Two helices of a small binder have to settle on a surface where greasy patches lie beside positive charge and exposed strand backbone. A good partner must cover the grease, answer the charge and satisfy the backbone, all at once. The target is a DUF1573 domain-containing protein from Parafilimonas, and the binder is an 80-residue minibinder.

Target sequence: MKYLFFLIITGVAIASCNSAAESSSKNLEALLKDSSKFTSIQWQDTAIDFGAKKMGEVVNITFTCKNTGDKPLYLITVRPSCGCTVADYTKEPIAPGKEGKIDAQFDTKKSHPGDVRKTIFITANNSNRAPQFLAFTGTILADSSANK

Starting binder sequence: PSEEDIEEARKMIEEYAKDDPELKRKFLEILEEYPSEMIYLYNIIRELKRVNGSGNEEAREEAKNLLRYFAEYMQIIRSQ

This is the structural model for those sequences.
């Protein structure tokens, strides 16, 4: 009798996985409004110059932040301004004094030649109530074969 | 924020949100209620336009995306 009850609980736990993932997403957005959980964020660089690249290259850019407050830091949303970037970022809470990262990939085929500036929009549980804007800049060299 | 900065932010809203009346209305409300935050966004959009070129359609679409992301964020933090 006692062991049959545990088997039923195990089955219910499987169904809860989908609900937990959805609930975790909503809980992350709630962190934008709960001032008791706010901390401070400091970026090593908010703008990175990747130099000159040929059209067709993929550029890798890494942004580093530090939790300078006394509560866990969450990178809640990370949204590039264009569809030309694939970002990976620290999903785990960043402990006080520890660092987090955002890795961006820029496909130069999806851009214009010449000078470019791309922006990443970030929200976090920072006490100054400001979204974070990161930028990467550089120069895309036109394909010389296109001149013909 | 200065009256000049506010007017420049209003011009940005008119330029980049003219094709989206709902977005334009949201930003004019945010500019009135949170002028410092709108000027922060204005400076981001201005730099994007300066580097990519004022007539660049990709940069225009990127600016519209940043305006939309910012409006969504501001709506979250305004609510209790």
């Amino acid at each position: 009798m006692k062991y049959l009850f545990f088997l039923i609980i195990t089955g219910v736990a499987i169904a809860s996985c989908n609900s937990a993932a959805e609930s975790s997403s909503k809980n992350l957005e709630a962190l934008l409004k709960d001032s008791s959980k706010f901390t401070s964020i400091q970026w090593q660089d908010t703008a990175i110059d990747f130099g000159a690249k040929k059209m067709g290259e993929v550029v890798n850019i890494t942004f580093t932040c530090k939790n300078t407050g006394d509560k866990p830091l969450y990178l809640i949303t990370v949204r590039p301004s264009c569809g030309c970037t694939v970002a990976d970022y620290t999903k785990e809470p960043i402990a006080p004094g520890k660092e987090g990262k955002i890795d961006a990939q820029f496909d130069t085929k999806k851009s214009h030649p010449g000078d470019v500036r791309k922006t990443i929009f970030i929200t976090a549980n920072n006490s100054n109530r400001a979204p974070q804007f990161l930028a990467f800049t550089g120069t895309i060299l036109a394909d010389s074969s296109a001149n013909k | 924020p200065s009256e000049e900065d506010i007017e420049e932010a209003r011009k940005m809203i008119e330029e980049y949100a003219k094709d989206d009346p709902e977005l334009k209305r949201k930003f004019l409300e945010i500019l009135e209620e949170y002028p410092s935050e709108m000027i922060y966004l204005y400076n981001i959009i201005r730099e994007l336009k300066r580097v990519n070129g004022s007539g660049n359609e990709e940069a225009r679409e990127e600016a519209k995306n940043l305006l939309r992301y910012f409006a969504e964020y501001m709506q979250i933090i305004r609510s209790q």

Every structure and every outcome here is computed, not measured: binding effects are read from predicted complexes and how favorable their interfaces look.

On the target, Leu32 and Lys33 lie in a helix, Arg79 and the stretch from Asp115 to Thr123 in strands along with Phe133, and Ser81, Cys82, His112, Arg129 and Pro131 in loops. In the starting binder, helix 3 sets Tyr40, Leu41 and Ile44 against the target's Phe133, and Val51 and Asn52 near its Arg117. Helix 4 pairs Glu62 with the target's Lys118 and Glu72 with its Arg79, while Tyr69, Phe70 and Tyr73 cover its Phe121.

The first mutant carries L48D. The model suggests that this substitution leaves affinity for the target higher than before, and it is kept. In helix 3, Leu48 only grazes the target's Arg117 and Thr119. Asp48 forms a salt bridge with that arginine and a hydrogen bond to the threonine. An acid probably suits this spot because it answers a positive charge that leucine cannot.

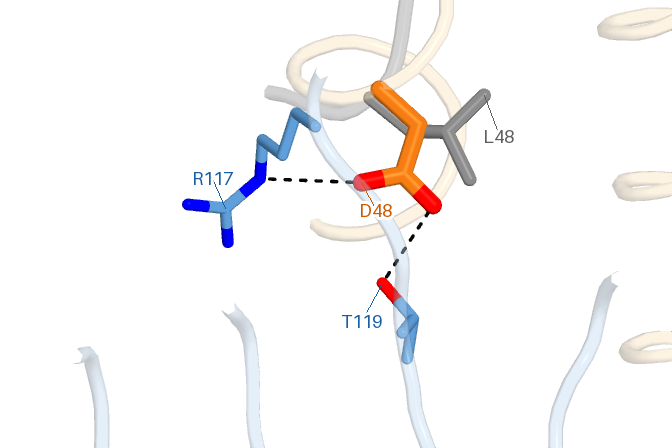
L48D on the binder, old side chain gray and new one orange, beside the target's Arg117 and Thr119 in blue. Each close-up shows one of several predicted models, with close polar atoms joined by dashes; the text follows the consensus of the predictions, so the two can differ.

The next mutant combines Y40F/E58R/L66K/Y73L. Assuming the binder acquires these, the complex is predicted to be far less stable, so the parent sequence stands. In the parent, Tyr40 packs against the target's Phe133, Glu58 pairs with Lys118, Leu66 covers Ser81 and Thr119, and Tyr73 spans Leu32, Phe121, Thr123 and Pro131 while bonding to the backbone of Arg129. The mutant has no reliable predicted placement, so its new contacts cannot be read. E58R likely hurts by putting positive charge near Lys118, but four substitutions share the blame.

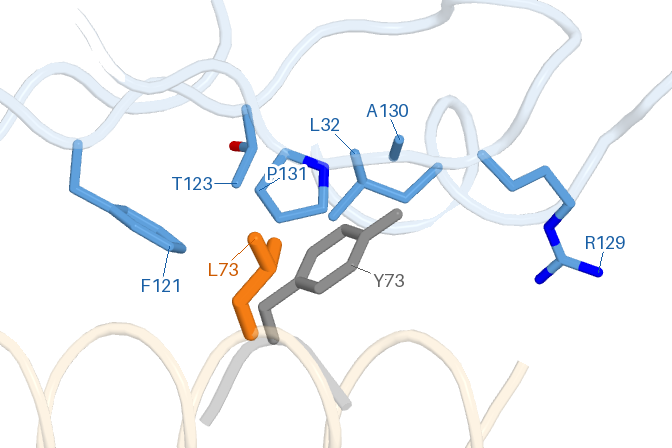
Y73L laid onto the earlier design's pose, with the target's Leu32, Phe121, Thr123, Arg129, Ala130 and Pro131.

Now the binder is altered by Y40T/I44V/D48H/E61Q. Its predicted grip on the target is thereby tightened, and all four substitutions are carried forward. Thr40 and Val44, both smaller than what they replace, still pack against the target's Phe133. His48 gives up the salt bridge with Arg117 and the bond to Thr119, and instead hydrogen-bonds to the backbone of Arg117. Residue 61 has no lasting target contact before or after. Glu58 also loses its bond to Ser111. These contacts do not explain the gain, and nothing shows which substitution brings it.

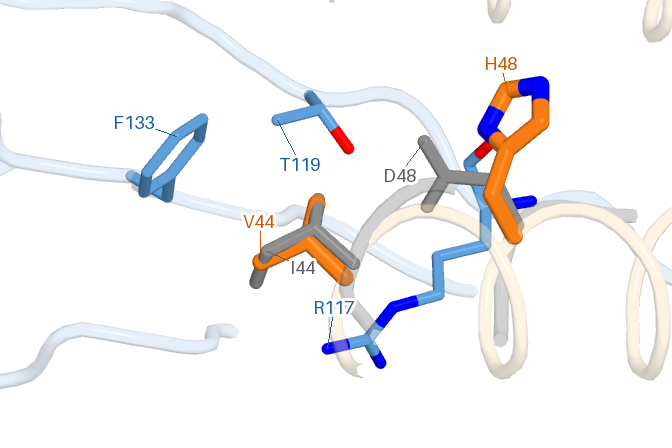
D48H and I44V in helix 3 of the binder, with the target's Arg117, Thr119 and Phe133.

On E47R/L66Q/F70L in this binder: the mutant is predicted to bind the target much more loosely, and the parent sequence is retained. Glu47 packs against the target's Arg117, Leu66 against Ser81 and Thr119, and Phe70 against Phe121 and Pro131. With the substitutions, the model no longer finds a dependable complex. Arg47 would bring a second positive charge toward Arg117, a likely penalty, though the three changes cannot be separated.

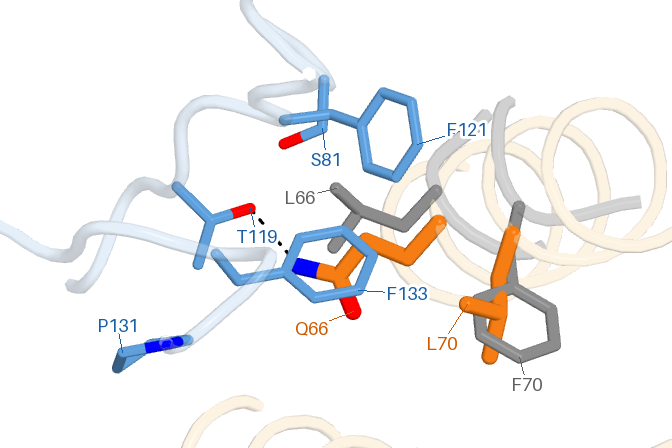
L66Q and F70L in helix 4 of the binder, with the target's Ser81, Thr119, Phe121, Pro131 and Phe133.

Another mutant brings in E47P/E58I/E62L/Y69M. The model suggests that these leave affinity for the target far lower than before, so none is kept. The parent's Glu62 packs on the target's Ser81 and Cys82 and pairs with Lys118. Its Tyr69 packs on Arg79 and Phe121 and bonds to the backbone of Pro80. Glu47 lies on Arg117, and Glu58 makes only light contact around His112. No trustworthy arrangement of the mutant emerges. Proline tends to break helices, so E47P may contribute, but the result belongs to the whole set.

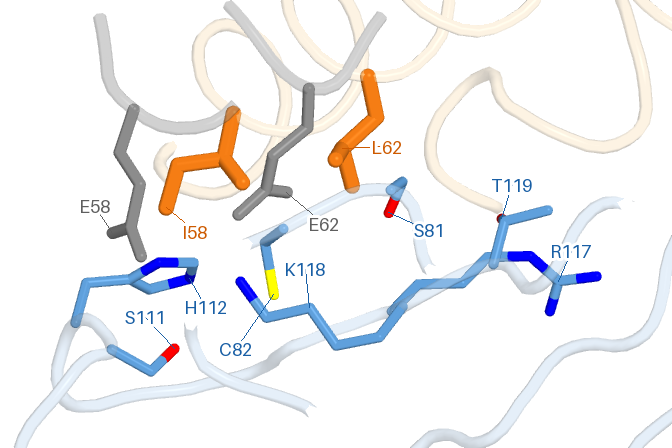
E62L and E58I laid onto the earlier design's pose, with the target's Ser81, Cys82, Ser111, His112, Arg117, Lys118 and Thr119.

Consider E58L/E62L/E72M. Assuming the binder acquires these, the complex is expected to be far less stable, and the parent sequence remains in place. All three positions lie in helix 4. Glu62 forms a salt bridge with the target's Lys118, Glu72 forms one with Arg79, and Glu58 sits lightly near Lys118. The replacements are uncharged, and the predicted complex loses its definition. Stripping acids from a helix that faces basic residues is the likely trouble, without saying which loss matters most.

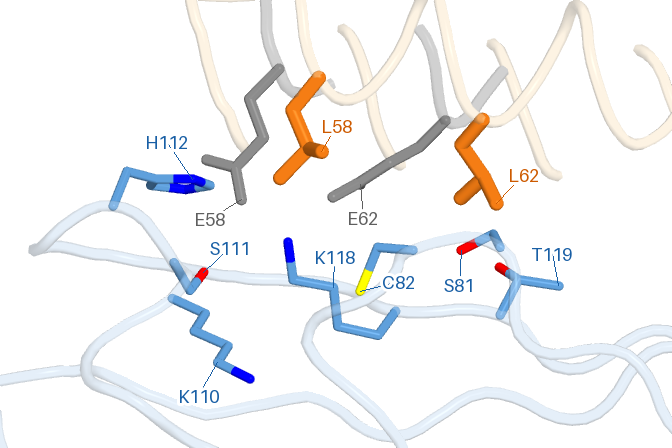
E62L and E58L laid onto the earlier design's pose, with the target's Ser81, Cys82, Lys110, Ser111, His112, Lys118 and Thr119.

Here the binder is altered by E72S/Y73N/I77T. Its predicted grip on the target is thereby loosened severely, and the parent sequence is unchanged. This time a complex can be inspected. Ser72 has no steady contact where Glu72 paired with the target's Arg79. Asn73 still touches Phe121 and Thr123 but gives up Leu32, Pro131 and the bond to the backbone of Arg129. Thr77 moves from Arg129 to Leu32. Phe70 shifts from Pro131 to Phe133, and His48 loses its bond to the backbone of Arg117. Asn73 is probably too small and polar to replace the tyrosine's cover, though the trio is tested only together.

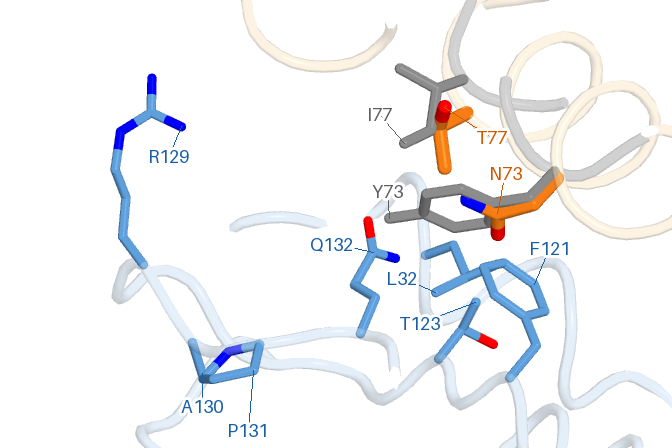
Y73N and I77T in helix 4 of the binder, with the target's Leu32, Phe121, Thr123, Arg129, Ala130, Pro131 and Gln132.

With T40R/E58I/Y69F on this binder, the mutant is predicted to bind the target about as well as the parent sequence, which is kept. Arg40 still packs on the target's Phe133 and adds a hydrogen bond to the backbone of Pro131. Ile58 remains a light contact. Phe69 keeps its packing on Arg79 and Phe121 but loses the tyrosine's bond to the backbone of Pro80. The retained aromatic ring may be what counts at 69, although a gain at 40 could be hiding a loss there.

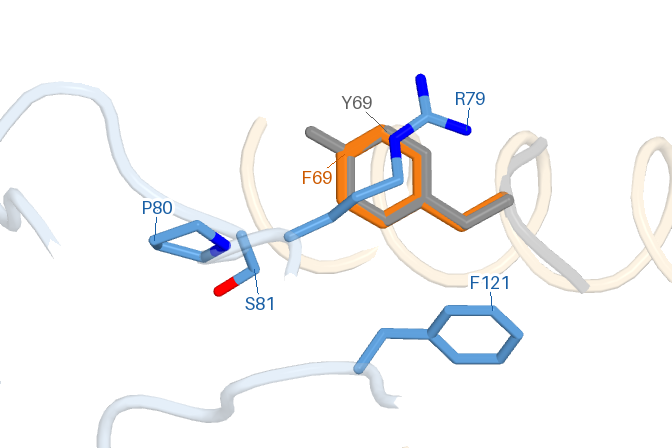
Y69F in helix 4 of the binder, with the target's Arg79, Pro80, Ser81 and Phe121.

A single substitution follows, E62P. The model suggests that it leaves affinity for the target far lower than before, and it is not adopted. Pro62 still packs on the target's Ser81 and Cys82, but the salt bridge and packing with Lys118 are gone. The disturbance spreads: His48 loses its bond to the backbone of Arg117, Asn56 its bond to His112, and Phe70 its packing on Pro131. The drop belongs to this one change, but the lost negative charge and proline's poor fit within a helix are both likely causes.

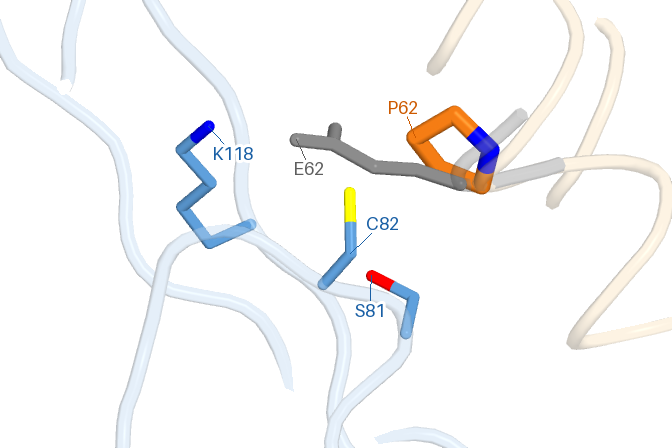
E62P in helix 4 of the binder, with the target's Ser81, Cys82 and Lys118.

The following mutant has E47Y/N56A/E58D/Y69S. Assuming the binder acquires these, the complex is predicted to be less stable, a plain loss rather than a collapse, and the parent sequence stays. Tyr47 still packs on the target's Arg117. Ala56 touches His112 but cannot keep the asparagine's hydrogen bond to it. Asp58 gains bonds to His112 and its backbone, and a salt bridge with Lys118. Ser69 bonds to Arg79 and touches Phe121, but loses packing on Arg79 and the bond to the backbone of Pro80. Serine probably covers too little at 69, yet the loss cannot be pinned on it alone.

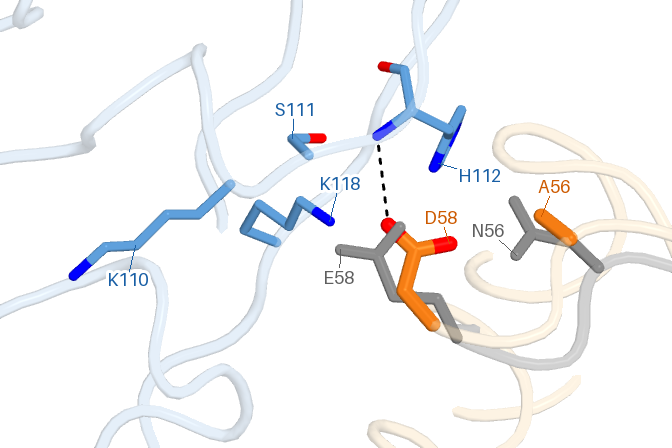
E58D and N56A on the binder, with the target's Lys110, Ser111, His112 and Lys118.

In the next case the binder is altered by E47R/E62N/E72D. Its grip on the target is thereby loosened greatly in the prediction, and the parent sequence is left as it was. Asp72 keeps the salt bridge with the target's Arg79. Asn62 still packs on Ser81 and Cys82 and gains a bond to the backbone of Cys82, but no longer pairs with Lys118. Arg47 packs on Arg117 with like charges close together. Asn56 also loses its bond to His112. The unfavorable charge changes at 47 and 62 are reasonable suspects, not separated here.

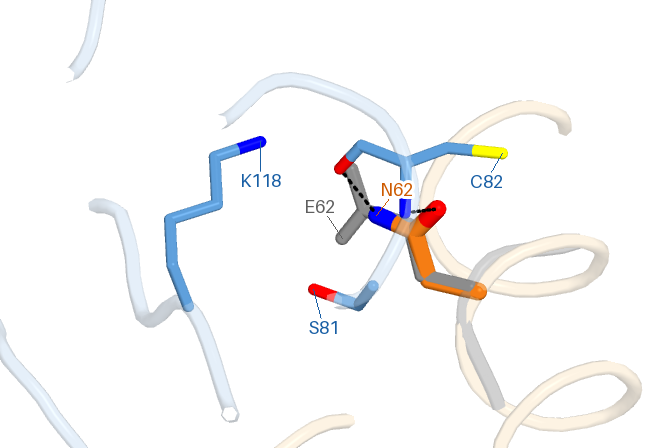
E62N in helix 4 of the binder, with the target's Ser81, Cys82 and Lys118.

As for T40V/E47S/L66F/R68N on this binder, the mutant is predicted to bind the target much more loosely, and nothing is carried forward. Val40 still packs on the target's Phe133 and Ser47 on Arg117. Phe66 keeps Ser81 and Thr119 and adds Phe121. Asn68 removes a positive charge that sat close to Arg79. The backbone of the binder's Ser79 even gains a hydrogen bond to the target's Lys33, while Asn56 loses its bond to His112. Contacts that look this well preserved do not account for so large a drop.

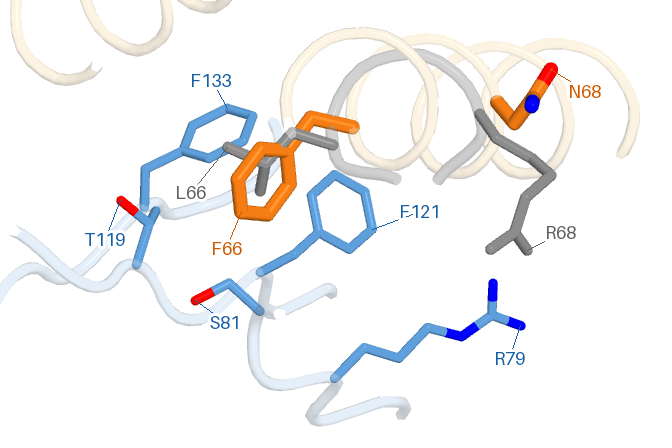
L66F and R68N in helix 4 of the binder, with the target's Arg79, Ser81, Thr119, Phe121 and Phe133.

Then comes I39V/H48D/A71L. The model suggests that these leave affinity for the target higher than before, and all three join the parent sequence. Asp48 restores the salt bridge with the target's Arg117 and the hydrogen bond to Thr119, in place of the histidine's bond to the backbone of Arg117. Val39 and Leu71 have no steady target contact, like the residues they replace. Nearby, Val44 now packs on Thr119, Asn52 on Val116, and Glu58 bonds to Ser111. The regained charge pairing is a plausible source of the gain, but the other two substitutions may share in it.

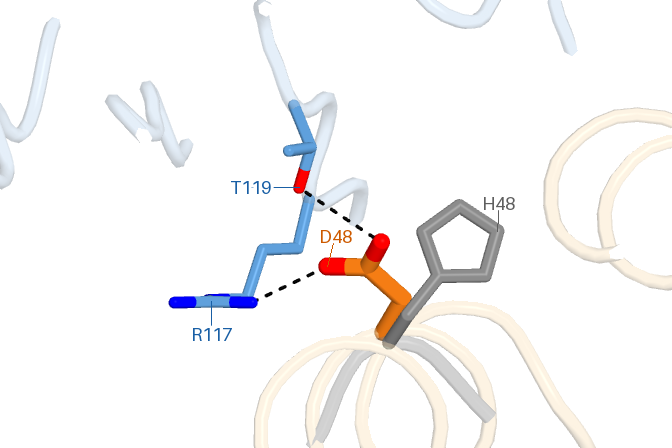
H48D in helix 3 of the binder, with the target's Arg117 and Thr119.

Next is E37S alone. Assuming the binder acquires it, the complex is expected to be as stable as before, and the parent sequence keeps its glutamate. Glu37 only brushes the target's Asn128 and Pro131, and Ser37 only brushes Ala130 and Pro131. A side chain with so little contact probably has little to lose.

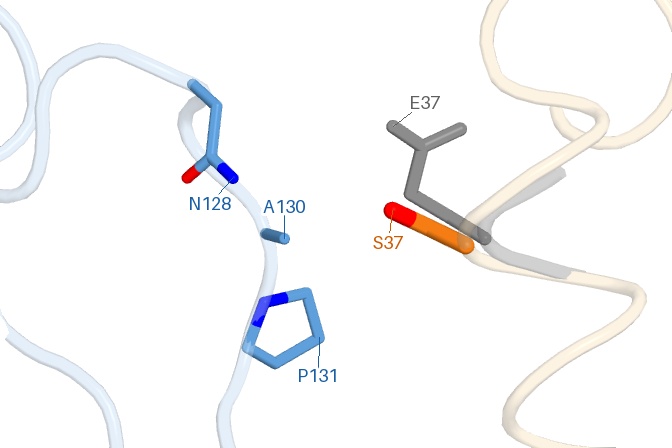
E37S in helix 3 of the binder, with the target's Asn128, Ala130 and Pro131.

The binder is now altered by E37H/D48Y/N56A/E62L. Its predicted grip on the target is thereby loosened drastically, and the parent sequence holds. Asp48 and Glu62 are the parent's acidic partners for the target's Arg117 and Lys118, and Asn56 bonds to His112. No convincing complex is predicted for the mutant. Losing two acids opposite two basic residues is a likely contributor, though four changes arrive together.

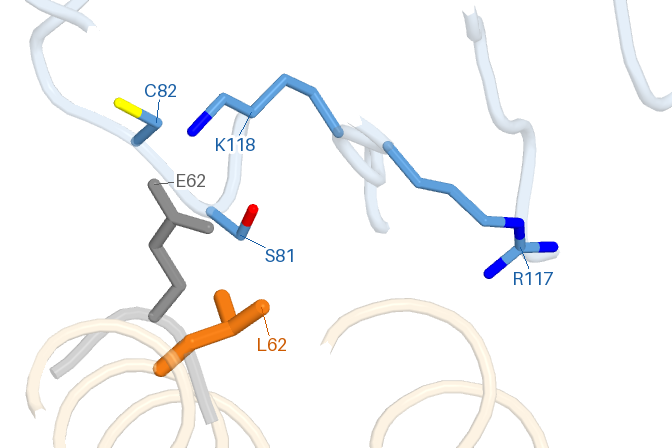
E62L laid onto the earlier design's pose, with the target's Ser81, Cys82, Arg117 and Lys118.

With E37A/E62L/Y69E on this binder, the mutant is predicted to bind the target far more loosely, and the parent sequence persists. Leucine at 62 again gives up the charge beside the target's Lys118. At 69, a tyrosine that packs on Arg79 and Phe121 and bonds to the backbone of Pro80 becomes an acid. The model cannot place this mutant with confidence. Glu69 lacks the aromatic surface that Phe121 meets in the parent, a probable handicap, but its share is unknown.

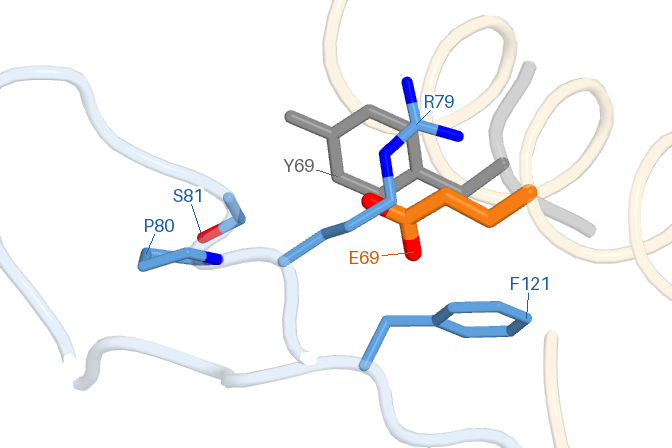
Y69E laid onto the earlier design's pose, with the target's Arg79, Pro80, Ser81 and Phe121.

I77Q is tried by itself. The model suggests that it leaves affinity for the target where it was, and Ile77 is retained. Gln77 packs on the target's Arg129 just as the isoleucine does, and neighboring Ile76 picks up contact with Lys33. The position probably tolerates polarity because the packing survives the exchange.

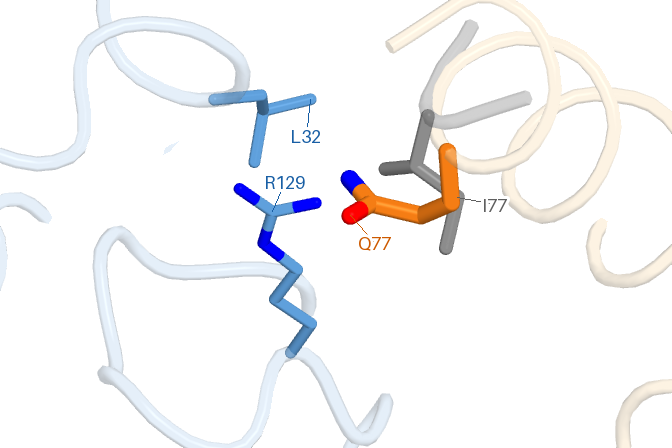
I77Q in helix 4 of the binder, with the target's Leu32 and Arg129.

The same position is altered again by I77L. Assuming the binder acquires it, the complex is predicted to be as stable as before, and the parent sequence again stays. Leu77 keeps the packing on the target's Arg129, and Tyr73 now packs there too. A similar greasy side chain of the same size likely changes little.

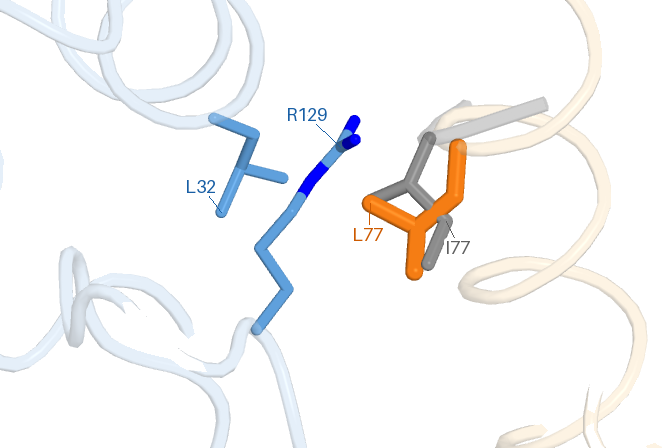
I77L in helix 4 of the binder, with the target's Leu32 and Arg129.

The best design overall is therefore the parent sequence that took in I39V/H48D/A71L. Relative to the start it carries I39V/Y40T/I44V/L48D/E61Q/A71L, and it is predicted to bind far better.

Final binder sequence: PSEEDIEEARKMIEEYAKDDPELKRKFLEILEEYPSEMVTLYNVIREDKRVNGSGNEEARQEAKNLLRYFLEYMQIIRSQ

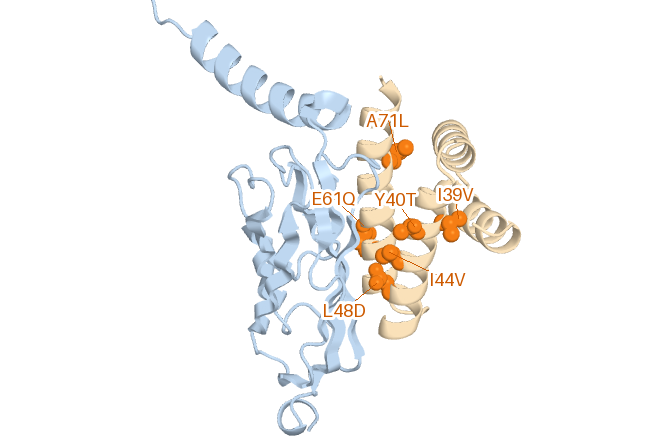
The whole final complex, target pale blue and binder pale orange, with the side chains that differ from the start as orange spheres.

What this target wants, as far as the predictions favor anything, is acid opposite its basic residues and aromatic cover over its greasy ones. Position 62 is the clearest demand: keep glutamate there, facing Lys118. Proline alone is predicted to be ruinous, and every mutant with leucine or asparagine there also fares far worse, though always in company. At 48, aspartate facing Arg117 and Thr119 is favored over leucine on its own evidence. Histidine arrives in one improved mutant and leaves in another, so its ranking against aspartate is less certain.

At 69, an aromatic ring over Arg79 and Phe121 looks valuable. Phenylalanine holds level in its mutant, while methionine, serine and glutamate appear only in weaker ones. Tyr73, Phe70 and Leu66 are best left alone, since every mutant that changes them is predicted to do much worse, yet none is tested singly. The same caution covers Glu47, where arginine also risks repulsion from Arg117, and Glu72, where even aspartate, with its salt bridge intact, sits in a failing mutant. Asn56, which bonds to His112, is likewise worth keeping.

There is more freedom elsewhere. Thr40 and Val44 suffice against Phe133, position 37 accepts serine, and 77 accepts glutamine or leucine as long as Arg129 stays covered. Position 58 seems tolerant of isoleucine in one level mutant, but a positive charge near Lys118 is a poor bet. Above all, avoid trading away several acids or aromatics of helix 4 at once.